# Designing a minibinder for ribosomal protein bS20

The target is small ribosomal subunit protein bS20 from Negativicutes.

Target sequence: MPNIKSSIRSVKTDAERRAKNSAVKSQIRTATRKTVEAVEAGAVEDAKKALVQATSVIDKAASKGVLHKNTAARKKSNLTAKVNAL

Starting binder sequence: PYDFDAIEDEDDREEARALAEVVRLYKEEGMSFEDAVREAGRRNRINLMPAPDERARVAANRDPAAFIREYFLRDVDEDSPEEEIIEAIIAELQ

This is the structural model for those sequences.
């Protein structure tokens, strides 16, 4: 049977999980911006390197359950398309 | 009108704009939801469903609001501008 301590602990654990997920999502945004900035600069090799890094960060987030796999696939696909348009 | 500029991440902002267009195409032009997703994605150069499995395609056509919640809102931070905008877009389906 569930008890009140279990419910209280669940609320605290959810806050800690959200803080960790926020940090991971911030890493994704940073890696994504670095890739976009390289694309905007026309720096093909820098954009390819940044895409590899961003893909790694996104894939790790999906494996940790921070991102749904469909969200990860969407972010990677859109970022790859930007690099490939160079 | 949606305040897309409140969304700080440029890619998330572009995605929210595309999603608003999906709903407009669906409601105003009578496209199926799947076709609206593809057309809005084409117009905005964004792939909104890059690898849909059969369940995702069926869900999108059966219950567009539930699809948007699962595929575009699930990973959005609570009480963020992005959440507010996507919820308002979903509300247009009702």
């Amino acid at each position: 049977m569930p008890n009140i301590k279990s419910s209280i602990r669940s609320v605290k654990t959810d806050a800690e999980r959200r803080a960790k997920n926020s940090a991971v999502k911030s890493q994704i945004r940073t890696a994504t911006r670095k890739t976009v900035e390289a694309v905007e600069a026309g720096a093909v090799e820098d954009a390819k390197k940044a895409l590899v890094q961003a893909t790694s960060v996104i894939d790790k987030a999906a494996s940790k359950g921070v991102l749904h796999k469909n969200t990860a696939a969407r972010k990677k696909s859109n970022l790859t398309a930007k690099v490939n348009a160079l | 009108p949606y305040d897309f500029d409140a969304i700080e991440d440029e890619d998330d902002r572009e995605e929210a704009r595309a999603l608003a267009e999906v709903v407009r195409l669906y409601k105003e032009e009578g496209m199926s939801f799947e076709d609206a997703v593809r057309e809005a994605g084409r117009r905005n150069r964004i792939n909104l469903m890059p690898a849909p499995d059969e369940r995702a395609r069926v869900a999108a056509n059966r219950d567009p609001a539930a699809f948007i919640r699962e595929y575009f809102l699930r990973d959005v931070d609570e009480d963020s501008p992005e959440e507010e905008i996507i919820e308002a877009i979903i509300a247009e389906l009702q």

All structures and binding outcomes here are computed rather than measured, so experiments might show something different.

## Around the target's His68 and Arg74

Binder Ile85, in helix 5, has no steady contact with the target. Does I85V tend to improve or spoil binding?

Prediction: It seems to do neither, so the starting design remains the baseline. Val85 also makes no steady contact, and losing a methyl group there is probably easy to tolerate. A salt bridge from binder Glu78 to target Arg18 disappears at no apparent cost.

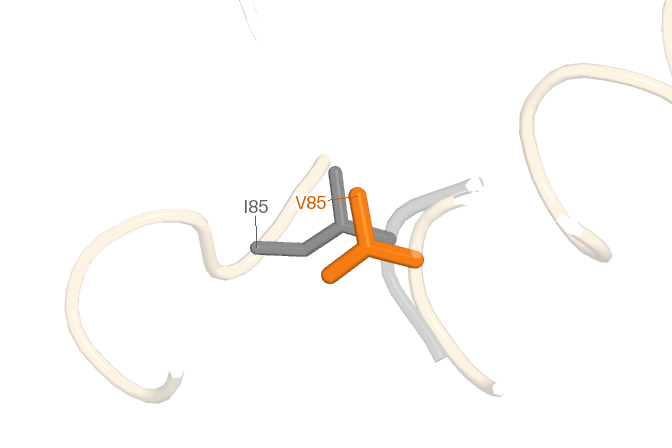
I85V, with the old side chain gray and the new one orange; target residues, blue in close-ups, are too distant to appear here. Throughout, dashed lines are the polar contacts of just the one model drawn; only those that persist from model to model count as bonds in the text.

Binder Glu15 packs against target Arg74 and forms a salt bridge with it, while binder Leu48 grazes it. Binder Asp75 hydrogen-bonds with target Lys25, His68 and Thr71 and rests against Leu67. What are E15L, L48K and D75T together likely to do to binding?

Prediction: They likely diminish it, and the baseline stays. The mutant cannot be placed reliably on the target. Removing two well-connected carboxylates from a very basic surface is a plausible cause.

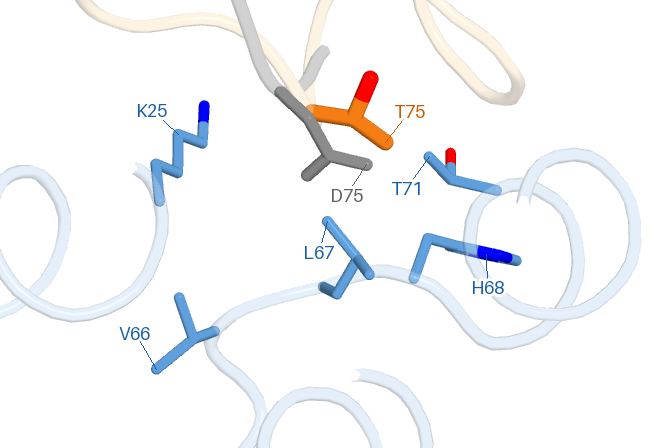
D75T beside target Lys25, Leu67, His68 and Thr71.

Binder Pro50 lies against target Ala73, Arg74 and Ser77. Binder Leu48 brushes that arginine, and binder Glu82 has no steady partner. True or false: with L48E, P50F and E82K, the binder no longer binds as well as the baseline.

Prediction: True, it binds less well, and the mutant is dropped. No dependable binding arrangement emerges. Replacing a compact, rigid proline may distort the loop, though the charge changes could also matter.

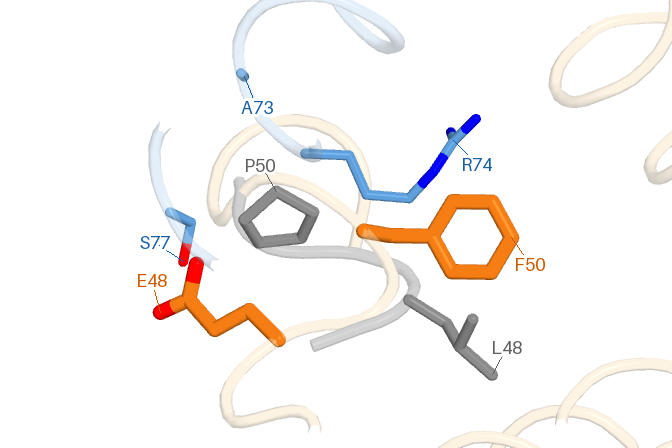
P50F and L48E laid onto the baseline's pose, near target Ala73, Arg74 and Ser77.

Binder Ile46 skims target Asn78. The binder's own Arg74 packs and hydrogen-bonds with target His68, next to the binder Asp75 network. Before ordering a mutant with I46Q, R74S and D75E, should you expect it to hurt binding?

Prediction: Yes, binding suffers, so the baseline stands. The new contacts are uncertain. Glutamate keeps the charge but may be too long for aspartate's hydrogen bonds, although its effect cannot be separated from the others.

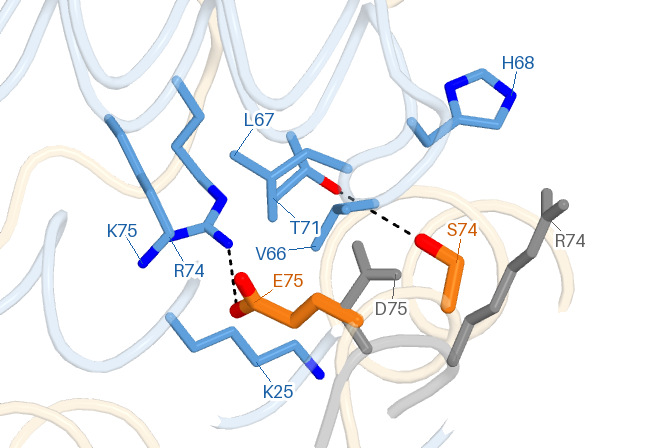
D75E and R74S near target Lys25, His68 and Thr71.

Binder Glu10 sits near the like-charged target Glu40. Binder Glu70 just reaches target His68, which binder Arg74 holds more closely. Do E10Y, E70S and R74V make the binder bind better?

Prediction: No, it binds worse and is set aside. Its placement is unclear, but losing the hydrogen bond to target His68 may outweigh any relief of charge repulsion.

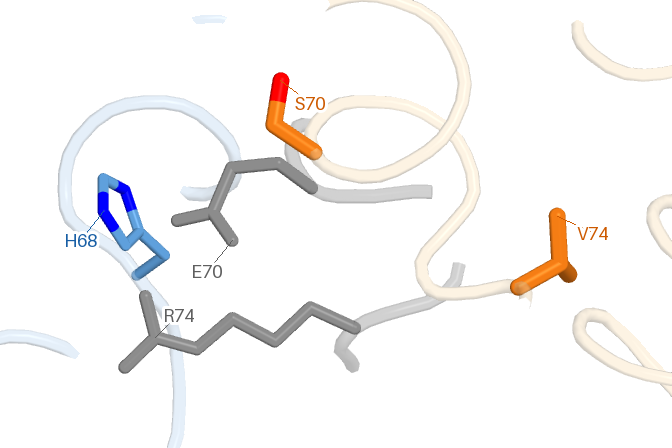
E70S and R74V laid onto the baseline's pose, beside target His68.

## The target helix from Asn70 to Asn78

Binder Tyr71 packs and hydrogen-bonds with target Asn70, and its backbone bonds to target Arg74. Binder Ala51 and Arg55 have no steady target contacts. Do A51Y, R55W and Y71N tend to improve or spoil binding?

Prediction: They tend to improve it, and all three enter the baseline. Binder Tyr51 now lies against target Asn70 and Ala73, while binder Asn71 keeps only the backbone bond and Trp55 makes no steady contact. The new tyrosine may take over packing from the old one, but no mutation can be credited alone.

Elsewhere, binder Glu8 gains a salt bridge to target Arg29, binder Asp11 switches from target Lys82 to Lys75, and binder Ile46 settles against target Asn78. Binder Pro50 loses its packing with target Ser77.

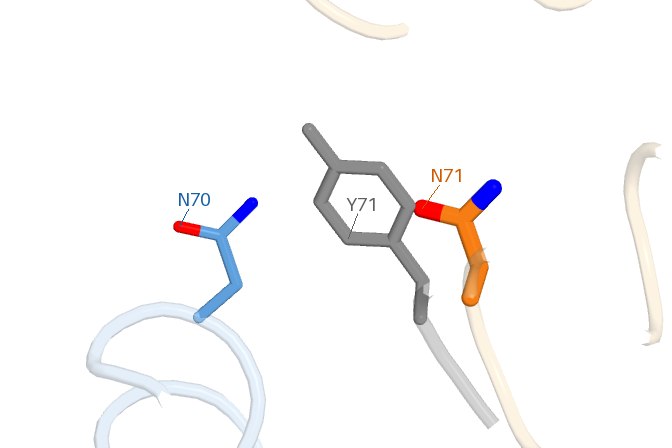
Y71N beside target Asn70.

Binder Ile46 now rests against target Asn78. What is I46V likely to do to binding?

Prediction: It likely diminishes it, so Ile46 stays. Valine only grazes target Asn78, suggesting that isoleucine's extra carbon supplies the reach needed for close packing.

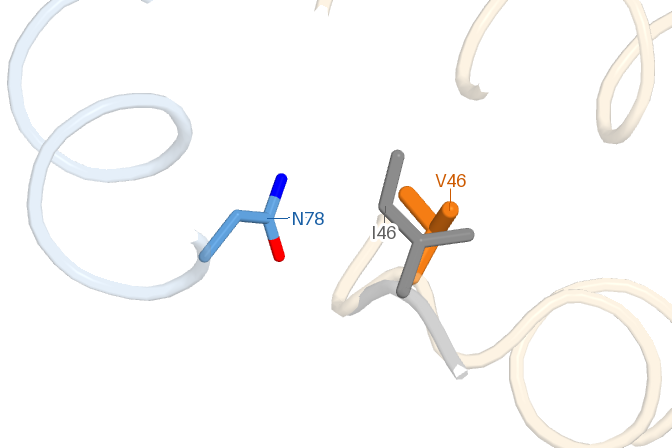
I46V beside target Asn78.

Binder Ile46 and the backbone of Asn47 both engage target Asn78. Binder Asn47 also hydrogen-bonds to target Ser77, and binder Arg74 leans on target His68. True or false: with I46N, N47K and R74S, binding falls below the baseline.

Prediction: True, it falls far below, and the mutant is discarded. No reliable complex is modelled. Lost packing, or a new lysine facing a basic helix, could contribute.

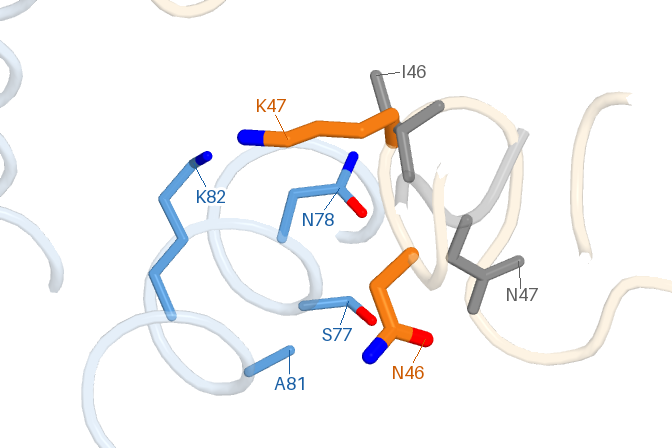
N47K and I46N laid onto the baseline's pose, near target Ser77, Asn78 and Lys82.

Binder Pro64, in helix 4, has no steady target contact. If you order P64R, will it hurt binding?

Prediction: Yes, binding suffers, and Pro64 is kept. Arg64 finds no target partner either, and the salt bridge from binder Glu8 to target Arg29 is lost. Contacts at position 64 do not explain the result.

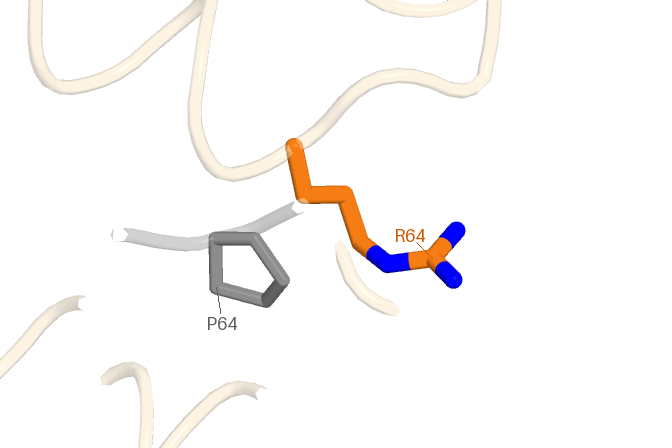
P64R, with no target residue close enough to be drawn.

Binder Ile46, Phe72 and Arg74 lie against target Asn78, Arg74 and His68, respectively. Do I46N, F72D and R74H make the binder bind better?

Prediction: No, it binds far worse, and the baseline holds. The mutant has no trustworthy placement, perhaps because three packing sites are disturbed at once.

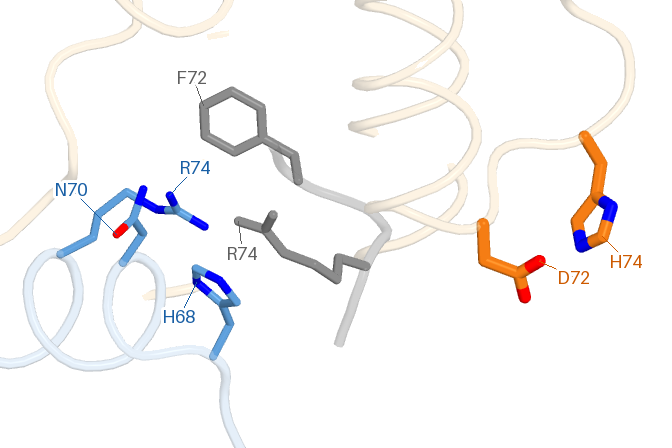
F72D and R74H laid onto the baseline's pose, near target His68, Asn70 and Arg74.

## The target's basic side chains and the binder behind the interface

Binder Asp9 rests on target Arg29, and binder Glu14 forms a salt bridge with target Lys82. Binder Asp75 engages target Lys25, Leu67, His68 and Thr71. Do D9G, E14D and D75A tend to improve or spoil binding?

Prediction: They tend to spoil it, and none is kept. Binder Gly9 and Asp14 scarcely reach their partners. Ala75 keeps its backbone bond to target Lys25 and packing with Thr71, but loses the other contacts. All three side chains shrink, so the cost may be shared.

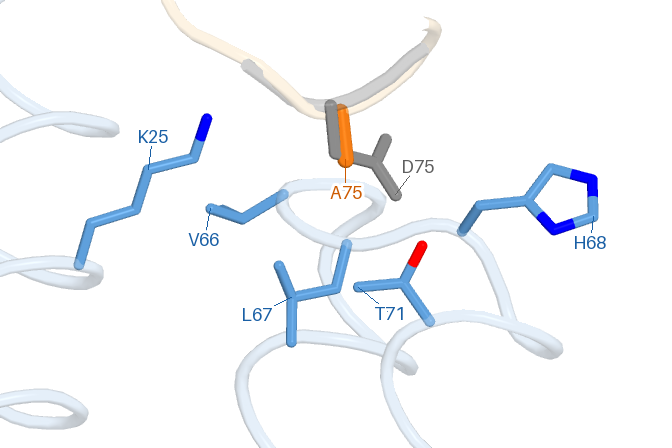
D75A beside target Lys25, Leu67, His68 and Thr71.

Binder Phe72 sits against target Arg74. What is F72D alone likely to do to binding?

Prediction: It likely diminishes it greatly, so Phe72 stays. Although aspartate could in principle pair with arginine, no convincing complex forms. The aromatic ring probably offers a broad packing surface that a small carboxylate cannot replace.

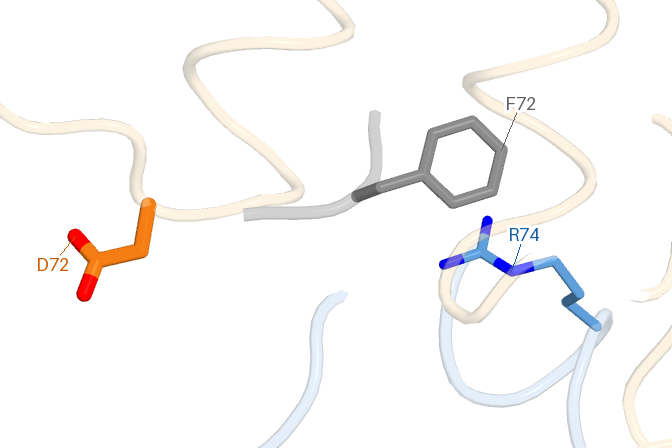
F72D laid onto the baseline's pose, beside target Arg74.

Binder Glu14 pairs with target Lys82, binder Glu54 hydrogen-bonds to target Asn70, and binder Phe72 supports target Arg74. True or false: with E14K, E54R and F72M, the binder no longer matches the baseline.

Prediction: True, it binds far less well and is dropped. Binder Lys14 and Arg54 have no steady target contacts, and Met72 merely brushes target Arg74. Binder Pro50 and Asn71 gain contacts, but Glu8 and Asp11 lose their salt bridges and Ile46 its packing. The charge reversals probably suit this basic target poorly, and flexible methionine may be a poor substitute for a flat ring.

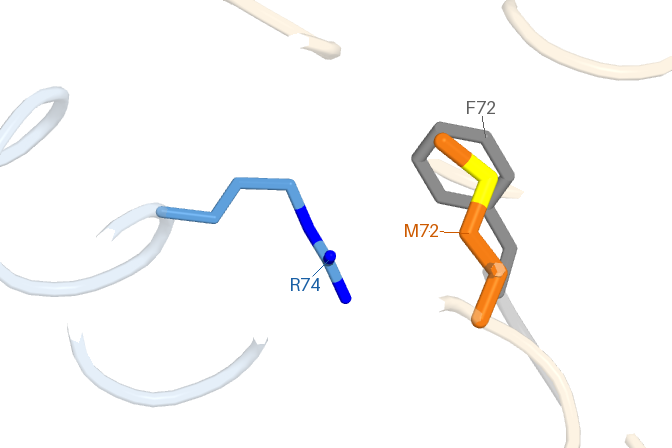
F72M beside target Arg74.

Binder Pro52, in helix 3, has no steady target contact. Before P52A goes on the order sheet, does it hurt binding?

Prediction: Yes, binding suffers, and Pro52 remains. Ala52 makes no steady contact, yet the interface shifts. Binder Pro50 gains packing with target Ser77, and binder Tyr51 a hydrogen bond to target Arg74. Binder Glu8 and Glu14 lose their salt bridges, while Asp11 returns to target Lys82. Proline's rigidity may help align the binding surface.

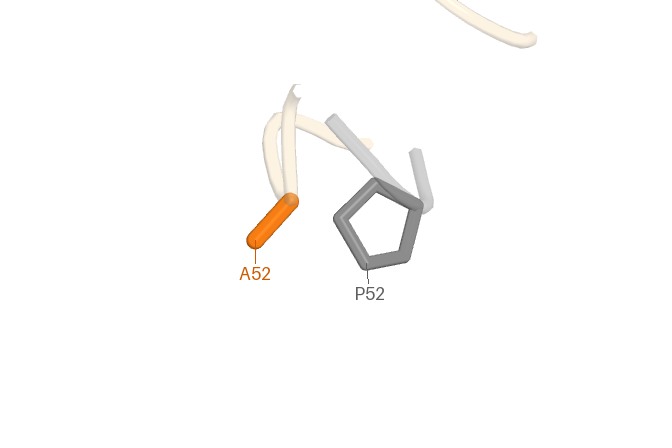
P52A, with no target residue close enough to be drawn.

Binder Leu19, in helix 1, has no steady partner on the target. Does L19A make the binder bind better?

Prediction: No, it binds far worse, so Leu19 stays. The mutant cannot be positioned with confidence, and direct contacts offer no explanation. Leucine may brace the binder's fold where alanine would leave a cavity.

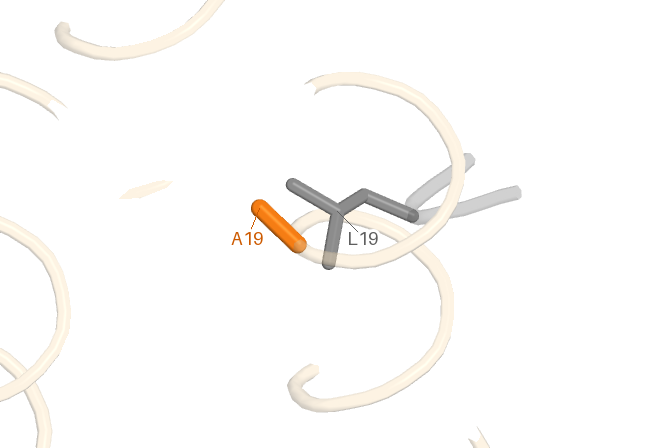
L19A, with no target residue close enough to be drawn.

Binder Glu8 forms a salt bridge with target Arg29. Binder Asp75 holds target Lys25, Leu67, His68 and Thr71, and binder Val76 skims that lysine. Do E8W, D75L and V76K tend to improve or spoil binding?

Prediction: They tend to spoil it badly, and the baseline is unchanged. The new contacts are uncertain. Removing two acids and adding a lysine probably weakens attraction to the target, and leucine's side chain cannot hydrogen-bond.

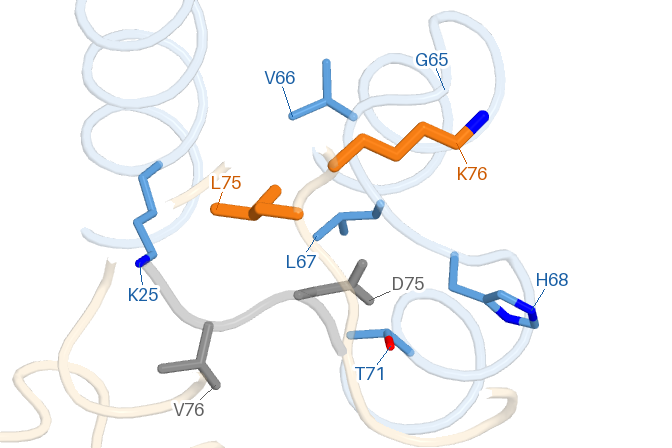
D75L and V76K near target Lys25, Leu67, His68 and Thr71.

## The surface around target Thr32, Lys75 and Leu79

Binder Leu48 makes only glancing contact with target Arg74. What is L48R likely to do to binding?

Prediction: It likely diminishes it sharply, and Leu48 is kept. No reliable arrangement emerges. Repulsion from the basic target is possible, but mutants containing either lysine or glutamate here also fare worse. Those carry other mutations, so they only hint that this position needs a nonpolar side chain.

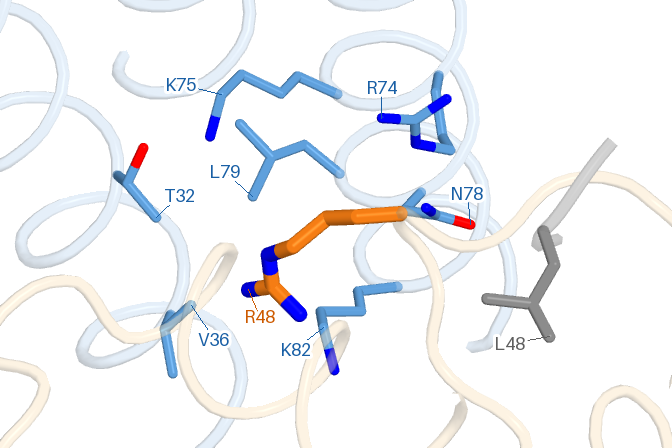
L48R laid onto the baseline's pose, near target Arg74, Lys75, Asn78 and Leu79.

Binder Asp11, in helix 1, forms a salt bridge with target Lys75. True or false: with D11L, the binder no longer binds as well as the baseline.

Prediction: False; it binds far better, and D11L joins the baseline. Binder Leu11 nestles against target Thr32, Lys75 and Leu79, while binder Pro50 trades packing with target Ala73 for Ser77. Threonine's methyl group, lysine's hydrocarbon stem and leucine can form a nonpolar patch. Covering it is probably worth more than the salt bridge, whose charged groups must compete with water.

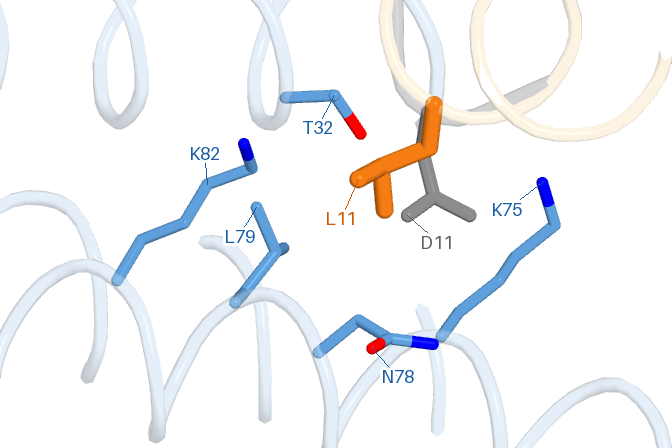
D11L among target Thr32, Lys75, Asn78, Leu79 and Lys82.

Binder Asp9 now lies against target Arg29 and Thr32, and binder Glu10 against target Arg33 and Val36. Binder Asp75 retains its network around target His68 and Thr71. Do D9N, E10Y and D75L make the binder bind better?

Prediction: No, it binds far worse and is not kept. Binder Asn9 only grazes target Thr32, and binder Tyr10 retains just target Val36. Binder Leu75 scarcely meets target Lys25 and Thr71, and binder Arg74 loses its packing with target His68. The lost hydrogen bonds at position 75 are a likely contributor.

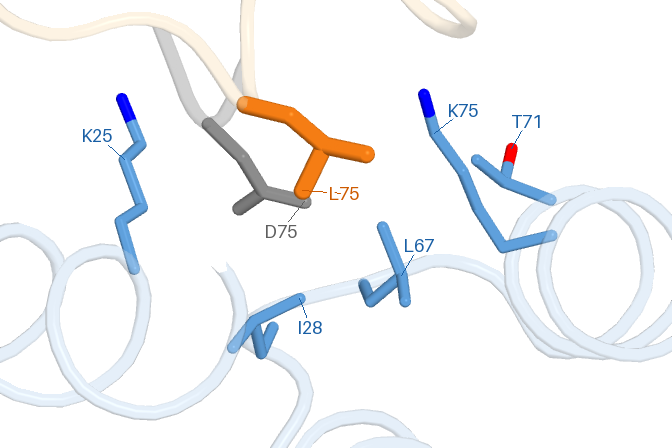
D75L with the old binder laid onto the new pose, near target Lys25, Ile28, Leu67 and Thr71.

## The whole interface

The best design carries D11L, A51Y, R55W and Y71N. It is predicted to bind far better than the starting design, with a confidently modelled interface.

Final binder sequence: PYDFDAIEDELDREEARALAEVVRLYKEEGMSFEDAVREAGRRNRINLMPYPDEWARVAANRDPAAFIRENFLRDVDEDSPEEEIIEAIIAELQ

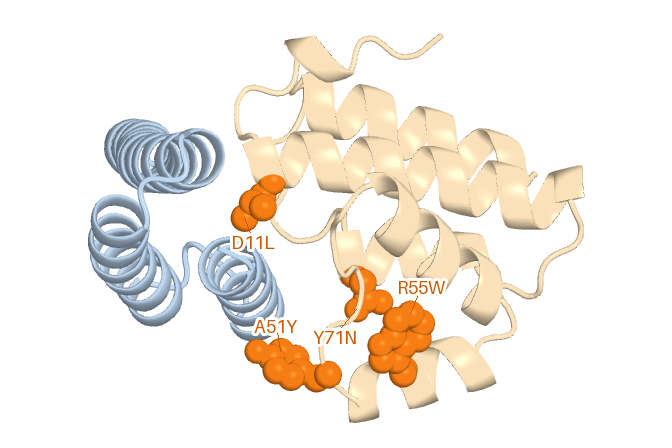
The final complex, with the target pale blue, the binder pale orange and side chains that differ from the start as orange spheres.

The predictions favor close nonpolar packing surrounded by acidic side chains. The clearest gain is leucine at binder position 11, against target Thr32, Lys75 and Leu79. Single mutations also support aromatic binder Phe72 against target Arg74, the full reach of binder Ile46 against target Asn78, and nonpolar binder Leu48. Binder Pro50 and Tyr51 extend the packing across target Ala73, Arg74 and Ser77, though Tyr51 is tested only together with Trp55 and Asn71.

Around these contacts, binder Glu8, Asp12, Glu14, Glu15 and Asp77 pair with target Arg29, Lys75, Lys82, Arg74 and Lys25, respectively. Binder Asp75 offers a short hydrogen-bond acceptor to target His68 and Thr71, and binder Arg74 also holds that histidine. Every mutant replacing either of these two binder residues is predicted to bind worse, although neither is changed alone.

The predictions argue against adding positive charge near this basic surface, shortening side chains that already fit, or putting charges at binder positions 48 and 72. They also favor keeping binder Leu19, Pro52 and Pro64, which may support the binder's shape despite having no steady contact with the target.